# Tuning a helical minibinder against a Bacteroidota sorting domain

A phenylalanine juts from a strand of the target, offering its flat, greasy ring to a binder. Around it lie a histidine, a proline and a tyrosine, with valines and an arginine farther across the site. The target is a secretion system C-terminal sorting domain-containing protein from Bacteroidota.

Target sequence: MLHVFPNPANQYVVNAYKLDKEGELSIVSQDGRIVHTQIINPGQNQVVVRVNYLTSGIYVARMVEGKKVHSTKFTVK

Starting binder, 80 residues: DVADLDLSMAVEQQLAALMVKFFQKLMEAKKKGKSRKKLRKEFRKKIVKTLKKNGIKDKKARKKYAKDHQKSIDQIVDNQ

Predicted starting complex, target first:
Amino acid sequence: MLHVFPNPANQYVVNAYKLDKEGELSIVSQDGRIVHTQIINPGQNQVVVRVNYLTSGIYVARMVEGKKVHSTKFTVK
Amino acid sequence: DVADLDLSMAVEQQLAALMVKFFQKLMEAKKKGKSRKKLRKEFRKKIVKTLKKNGIKDKKARKKYAKDHQKSIDQIVDNQ
Repeated sequence: MLHVFPNPANQYVVNAYKLDKEGELSIVSQDGRIVHTQIINPGQNQVVVRVNYLTSGIYVARMVEGKKVHSTKFTVK
Repeated sequence: DVADLDLSMAVEQQLAALMVKFFQKLMEAKKKGKSRKKLRKEFRKKIVKTLKKNGIKDKKARKKYAKDHQKSIDQIVDNQ
């Protein structure tokens, strides 16, 4: 499970997630570039990523846990 | 449209914790068919209080920030 708010975002997004094991969170731009990546752990259920450095547009938050992939779109203003 | 405030990372982390807790409570209330009205009010009050404690003096800006985030989270819950 992966949800991102606020949407649209100005300064940051909260990535609310559930993991059973170590995973990787990335933020991907419309043209496919990875603009952020970090390891995330099941001991937490959220991570804040600043997006004020990103150009306005549509992005995808992607969470990979082994073979499972969850993704959700959000807009940076 | 979400209000734009210049906040430190530490304040953003505090607000994020409130937002995730609110989201979880809204999801539980929706699943059980319970009213979400009190949860929304409680969340907005907590956001405003946190912003005030952390130097955001503009009352209208605090209230707008809280309402915009509450609306954004509500919309995600409604779409589930």

The binder meets the target through helix 1, helix 3 and the loops at its two ends. Each mutant is built on the best design so far, called the current lead, and compared with it. All structures and changes in binding described here come from computation, not from measurement.

## 1. Valine in place of Ala17, leucine in place of Val20

Engineered into the starting binder, valine in place of Ala17 and leucine in place of Val20 are predicted to loosen binding. Originally, Ala17 grazes target Gln46, while Val20 rests against target Phe5 and Gln46. The mutant cannot be placed reliably on the target. Both side chains grow, so crowding is plausible, but neither can be blamed individually.

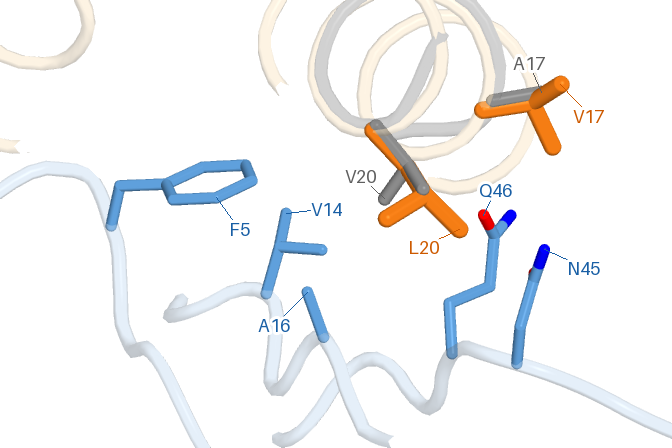
Leucine in place of Val20 and valine in place of Ala17, overlaid on the earlier pose, with old side chains gray, new ones orange and target residues, including Phe5 and Gln46, blue. Dashes in these pictures mark polar contacts in a single prediction; the discussion ignores those that don't recur across predictions.

## 2. Serine in place of Asp1

In this binder, serine in place of Asp1 boosts predicted binding. The aspartate, at the tip of the opening loop, forms a salt bridge with target Lys77, whereas serine makes no lasting contact in this model. The contacts do not explain the gain, although exposed charge pairs at flexible chain ends are often worth little. This mutant becomes the current lead.

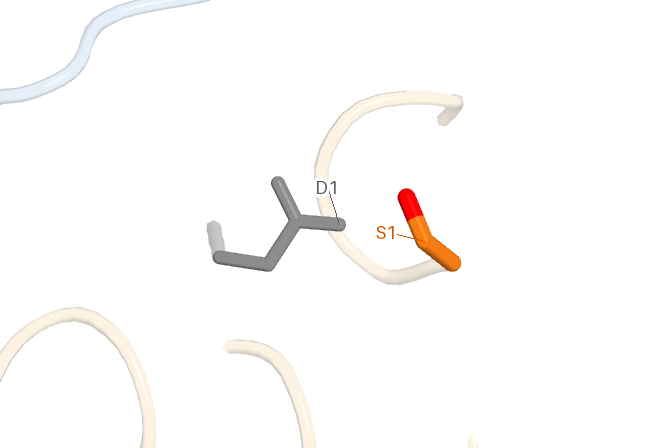
Serine in place of Asp1, with the old binder overlaid on the new pose and no target residue near enough to draw.

## 3. Glycine in place of Ile76

When it comes to glycine in place of Ile76, modelled binding gets worse. Isoleucine reaches from helix 3 to target His3 and Phe5, and glycine has no side chain to cover those rings. Binder Val20 also loses touch with Phe5, while binder His69 gains a hydrogen bond to target Tyr12. The lost packing, perhaps with a less stable helix, seems to outweigh that bond.

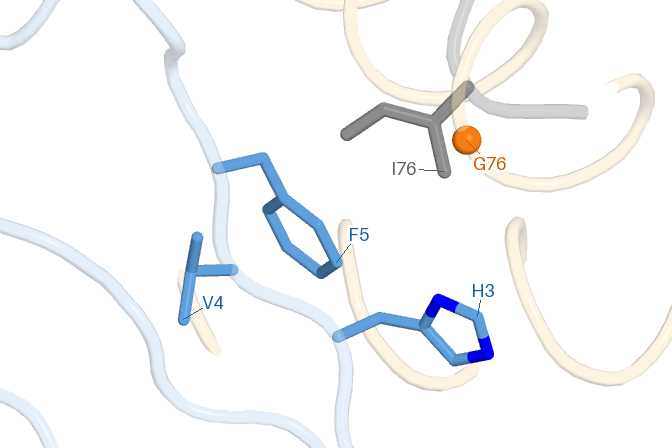
Glycine in place of Ile76, beside target His3, Val4 and Phe5.

## 4. Asparagine in place of Gln80

If asparagine is introduced in place of Gln80, the computed verdict is essentially no change in binding. At the binder's last position, either residue leans on target His3, suggesting that an amide one carbon shorter serves about as well. The current lead keeps Gln80.

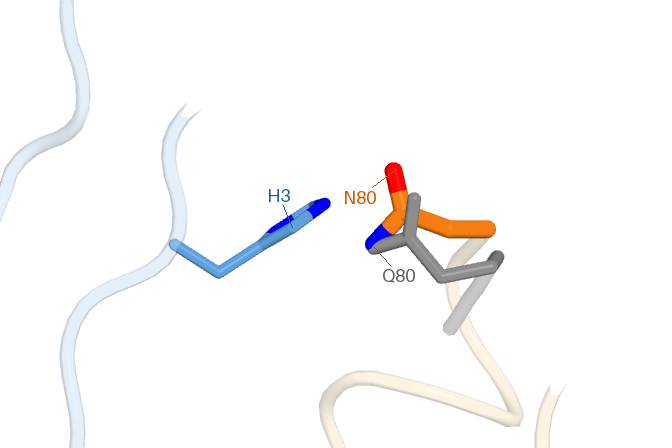
Asparagine in place of Gln80, beside target His3.

## 5. Methionine in place of Leu7 and Ser8

With methionine in place of both Leu7 and Ser8, affinity is estimated to be far lower than that of the current lead. In the lead's opening loop, Leu7 makes a backbone hydrogen bond with target Arg50, which Ser8 only brushes. No dependable binding arrangement emerges for the mutant. The long, flexible side chains may reshape the loop, though their effects cannot be separated.

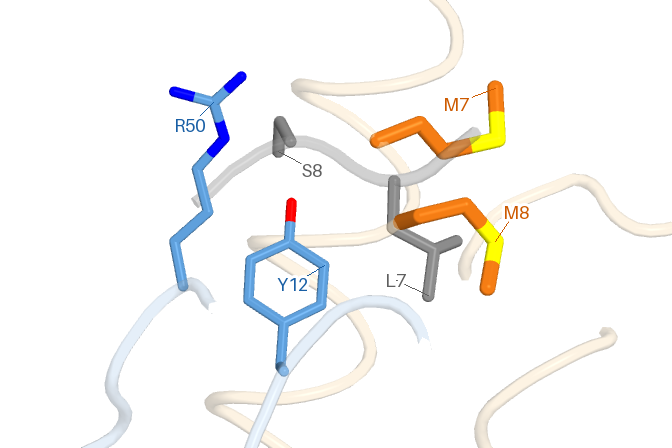
Methionine in place of Leu7 and Ser8, near target Tyr12 and Arg50.

## 6. Isoleucine in place of Ser72

With isoleucine in place of Ser72, this binder is expected to bind much less tightly. From helix 3, serine nestles against target Pro6 and hydrogen-bonds to the backbone of target Asn7. The mutant's position on the target is uncertain. Isoleucine's branched hydrocarbon side chain cannot make that bond, and it may also crowd the target's loop.

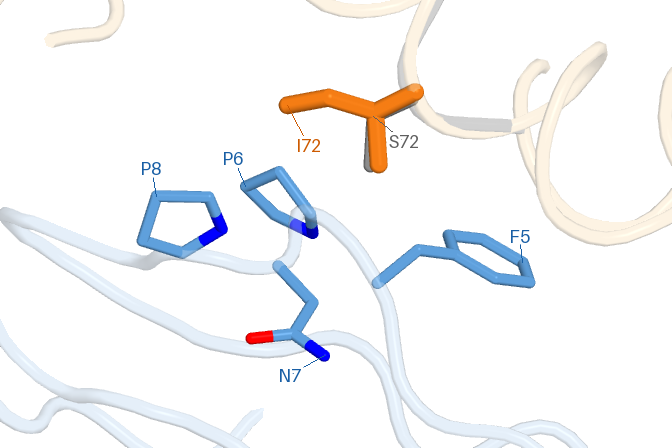
Isoleucine in place of Ser72, overlaid on the earlier pose near target Pro6 and Asn7.

## 7. Lysine in place of Gln13

Engineered into the current lead, lysine in place of Gln13 loosens predicted binding. Glutamine on helix 1 lies against target Val48, but lysine finds no consistent partner. A charged tip prefers water to a valine surface, which may draw the side chain away. Gln13 stays.

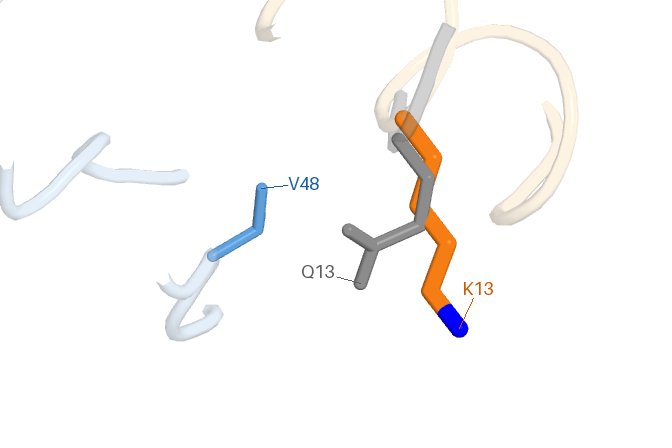
Lysine in place of Gln13, near target Val48.

## 8. Tyrosine in place of Leu7

In this binder, tyrosine in place of Leu7 sharply reduces modelled binding. The lead has a backbone hydrogen bond from this position to target Arg50, whereas the mutant yields no trustworthy complex. Even a backbone contact can depend on the side chain, and a bulky ring may keep the loop from taking the shape it needs.

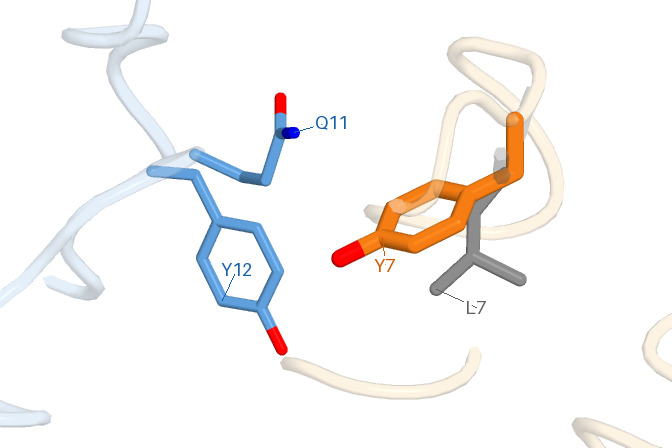
Tyrosine in place of Leu7, near target Gln11 and Tyr12.

## 9. Glutamate in place of Leu7

As for glutamate in place of Leu7, predicted binding gets worse. An acid could in principle pair with target Arg50, but Glu7 only skims it and the backbone hydrogen bond disappears. Binder Met9 settles against Arg50 without making up the difference. Taken with the other replacements here, this suggests that leucine helps position the loop, and the lead retains it.

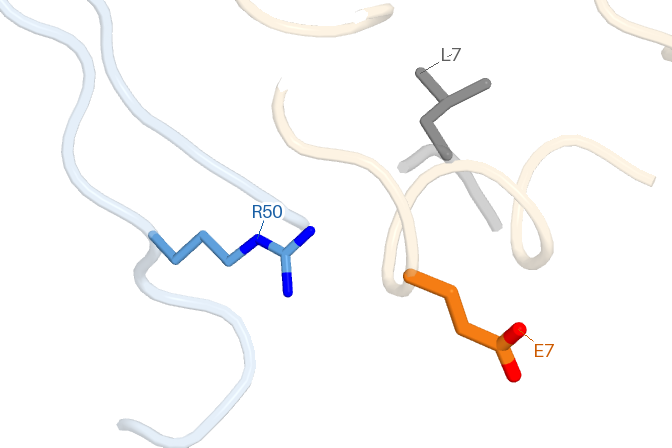
Glutamate in place of Leu7 near target Arg50, with the old binder overlaid on the new pose.

## 10. Arginine in place of Glu12

If arginine is introduced in place of Glu12, the prediction is roughly unchanged binding. On helix 1, glutamate lies against target Tyr12 and forms a salt bridge with target Arg50. Arginine keeps only the tyrosine contact. Elsewhere, binder Met9 gains contact with target Val48, binder Leu7 loses its bond to Arg50, and binder Val20 leaves target Phe5. That a charge reversal is tolerated suggests the salt bridge is dispensable. The lead is unchanged.

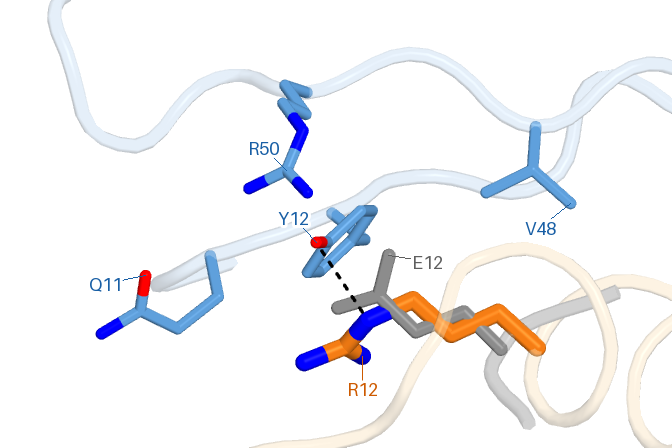
Arginine in place of Glu12, among target Gln11, Tyr12, Val48 and Arg50.

## 11. Aspartate in place of Glu12

With aspartate in place of Glu12, affinity is estimated to be lower than that of the current lead. Aspartate preserves both the packing against target Tyr12 and the salt bridge to target Arg50, so the contacts leave the decline unexplained. Its shorter reach or poorer fit in a helix may be responsible.

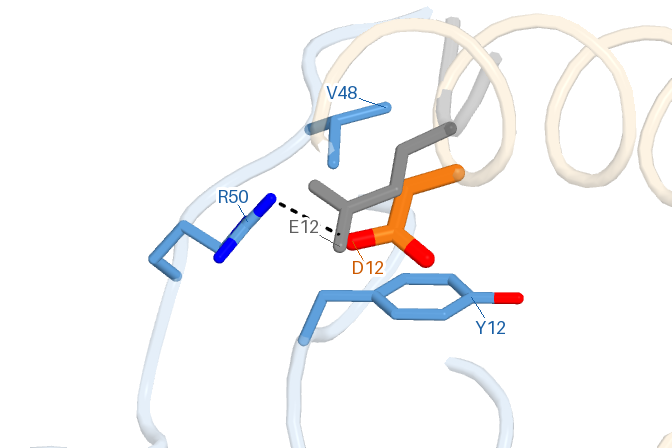
Aspartate in place of Glu12, beside target Tyr12, Val48 and Arg50.

## 12. Isoleucine in place of Tyr65, arginine in place of Ile73

Given isoleucine in place of Tyr65 and arginine in place of Ile73, this binder is predicted to bind far less tightly. On the lead's helix 3, Tyr65 hydrogen-bonds to target Tyr12 and Ile73 covers target Phe5. The mutant has no convincing fit. One mutation removes a bonding hydroxyl and the other brings a charge to a nonpolar patch, so either or both could be at fault.

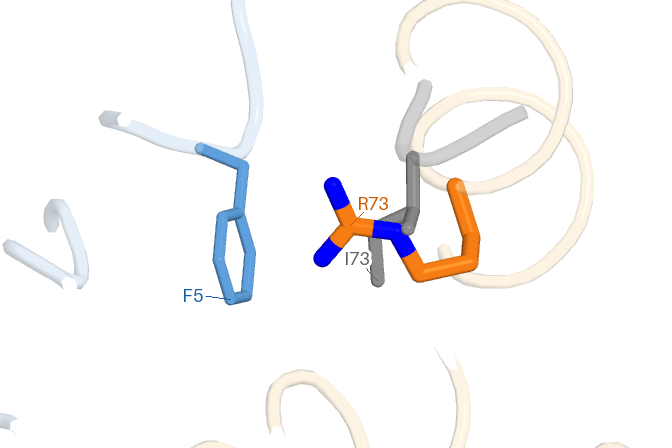
Arginine in place of Ile73, beside target Phe5.

## 13. Alanine in place of Met19

Engineered into the current lead, alanine in place of Met19 greatly loosens computed binding. Methionine stretches from helix 1 to the rings of target Phe5 and Tyr12, and without it the binder's placement becomes unreliable. A lone methyl group probably leaves a cavity where the long, pliable side chain fits between aromatic surfaces.

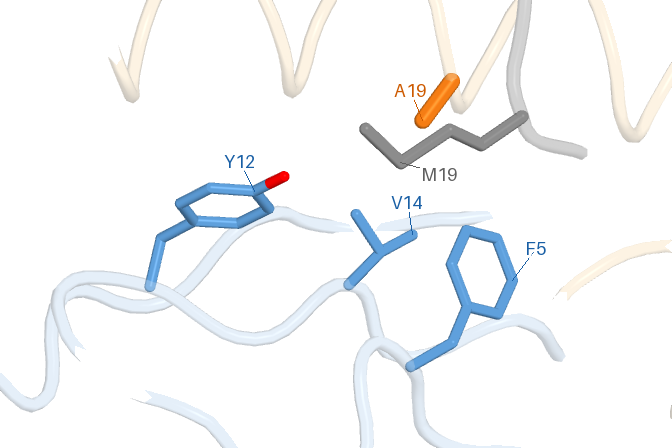
Alanine in place of Met19, facing target Phe5, Tyr12 and Val14.

## 14. Isoleucine in place of Glu12, asparagine in place of Ser72

In this binder, isoleucine in place of Glu12 together with asparagine in place of Ser72 greatly boosts predicted binding. Ile12 gives up the salt bridge to target Arg50, keeps the contact with target Tyr12 and adds one with target Val48. Asn72, like serine, touches target Pro6 and bonds to the backbone of target Asn7. Binder Met9 now lies across Val48 and Arg50, and binder His69 hydrogen-bonds to target Tyr12.

A plausible reading is that nonpolar packing suits the tyrosine and valine patch better than a charge does, while asparagine still satisfies the loop's backbone. Neither mutation is tested alone, so the credit belongs to the pair. Both enter the current lead.

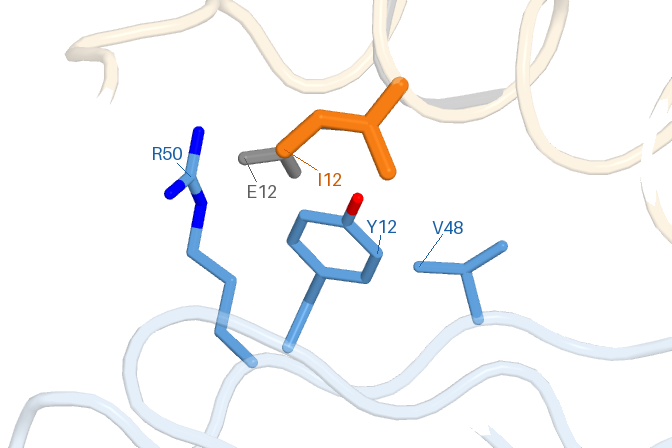
Isoleucine in place of Glu12, beside target Tyr12, Val48 and Arg50.

## 15. Asparagine in place of Ala16, glycine in place of Asn72

When it comes to asparagine in place of Ala16 and glycine in place of Asn72, modelled binding gets much worse. Binder Ala16 sits against target Val14, and Asn72 engages target Pro6 and the Asn7 backbone. The mutant settles into no clear arrangement. A larger polar group may fit poorly against the valine, and glycine cannot offer a side-chain hydrogen bond, but each mutation's share is unknown.

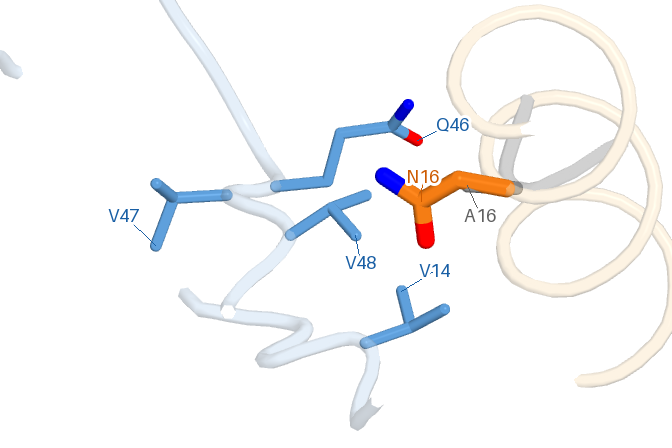
Asparagine in place of binder Ala16, overlaid on the earlier pose near target Val14, Gln46 and Val48.

## 16. Alanine in place of Phe23

If alanine is introduced in place of Phe23, the computed verdict for binding is severe impairment. The phenylalanine on helix 1 presses against target His3 and Phe5, and the mutant cannot be positioned with any assurance. Alanine presumably offers too little surface to stand in for a ring in this aromatic cluster.

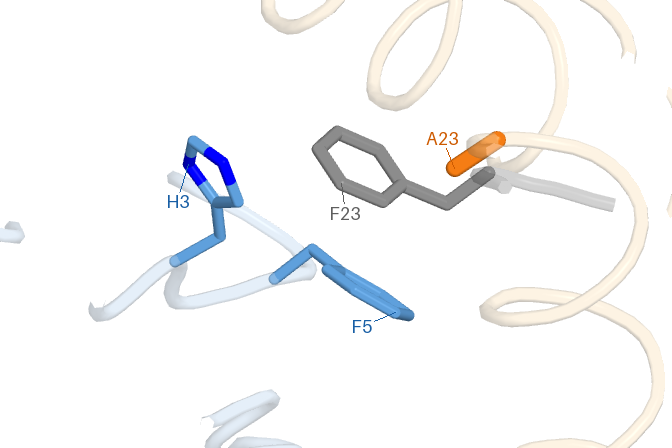
Alanine in place of Phe23, facing target His3 and Phe5.

## 17. Glutamine in place of Met9

With glutamine in place of Met9, estimated affinity falls below that of the current lead. Methionine, early in helix 1, covers target Val48 and Arg50, and glutamine trades this for a hydrogen bond to Arg50. Binder Asp4 and Gln13 gain packing against target Gln11 and Val48, respectively, while binder Ser1 loses a contact it has in this lead with target Lys77. The new bond apparently does not repay the lost nonpolar cover, and Met9 stays.

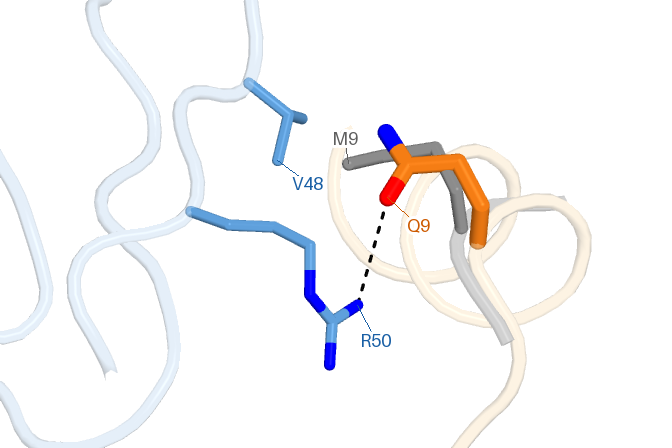
Glutamine in place of Met9, beside target Val48 and Arg50.

## 18. Proline in place of Ser8

With proline in place of Ser8, this binder is expected to bind more tightly. Both residues make only glancing contact with target Arg50, but binder Asp4 gains packing against target Gln11. Proline restricts the backbone, so it may steady the loop just before helix 1 in a useful shape. The mutation is carried forward.

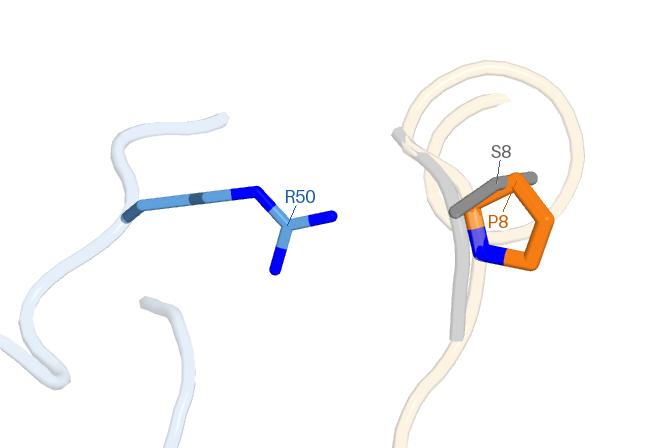
Proline in place of Ser8, near target Arg50.

## The resulting design

The best design overall carries serine in place of Asp1, proline in place of Ser8, isoleucine in place of Glu12 and asparagine in place of Ser72. It is predicted to bind far better than the starting binder. Its interface is modelled with confidence and includes a hydrogen bond from Ser1 to target Lys77.

Final sequence: SVADLDLPMAVIQQLAALMVKFFQKLMEAKKKGKSRKKLRKEFRKKIVKTLKKNGIKDKKARKKYAKDHQKNIDQIVDNQ

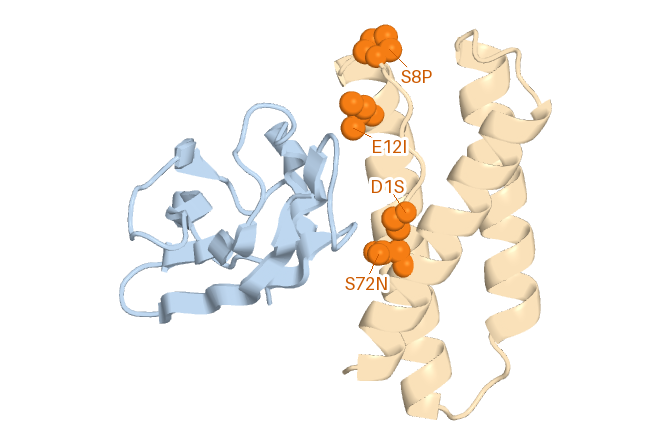
The whole final complex, with the target pale blue, the binder pale orange and side chains that differ from the start as orange spheres.

## What this target wants from a binder

The predictions favor a nonpolar cradle around target Phe5, built from binder Met19, Val20, Phe23, Ile73 and Ile76. Trimming Met19 or Phe23 to alanine is especially costly, and glycine at 76 also hurts. Keeping binder positions 16, 17 and 20 compact and position 73 uncharged looks prudent, though that evidence comes from paired mutations.

Over target Tyr12, Val48 and Arg50, the predictions favor hydrophobic cover from binder Met9 and, in combination with Asn72, Ile12. A salt bridge to the arginine appears unnecessary, and glutamine at binder position 9, aspartate at 12 and lysine at 13 are all disfavored.

At the edges, the models prefer a small polar side chain at binder position 72 that can bond to the backbone of target Asn7, and they strongly disfavor isoleucine there. The best design also has Tyr65 and His69 bonding to target Tyr12. In the binder's opening loop, the predictions favor serine over aspartate at position 1, leucine over tyrosine or glutamate at position 7, and proline at position 8.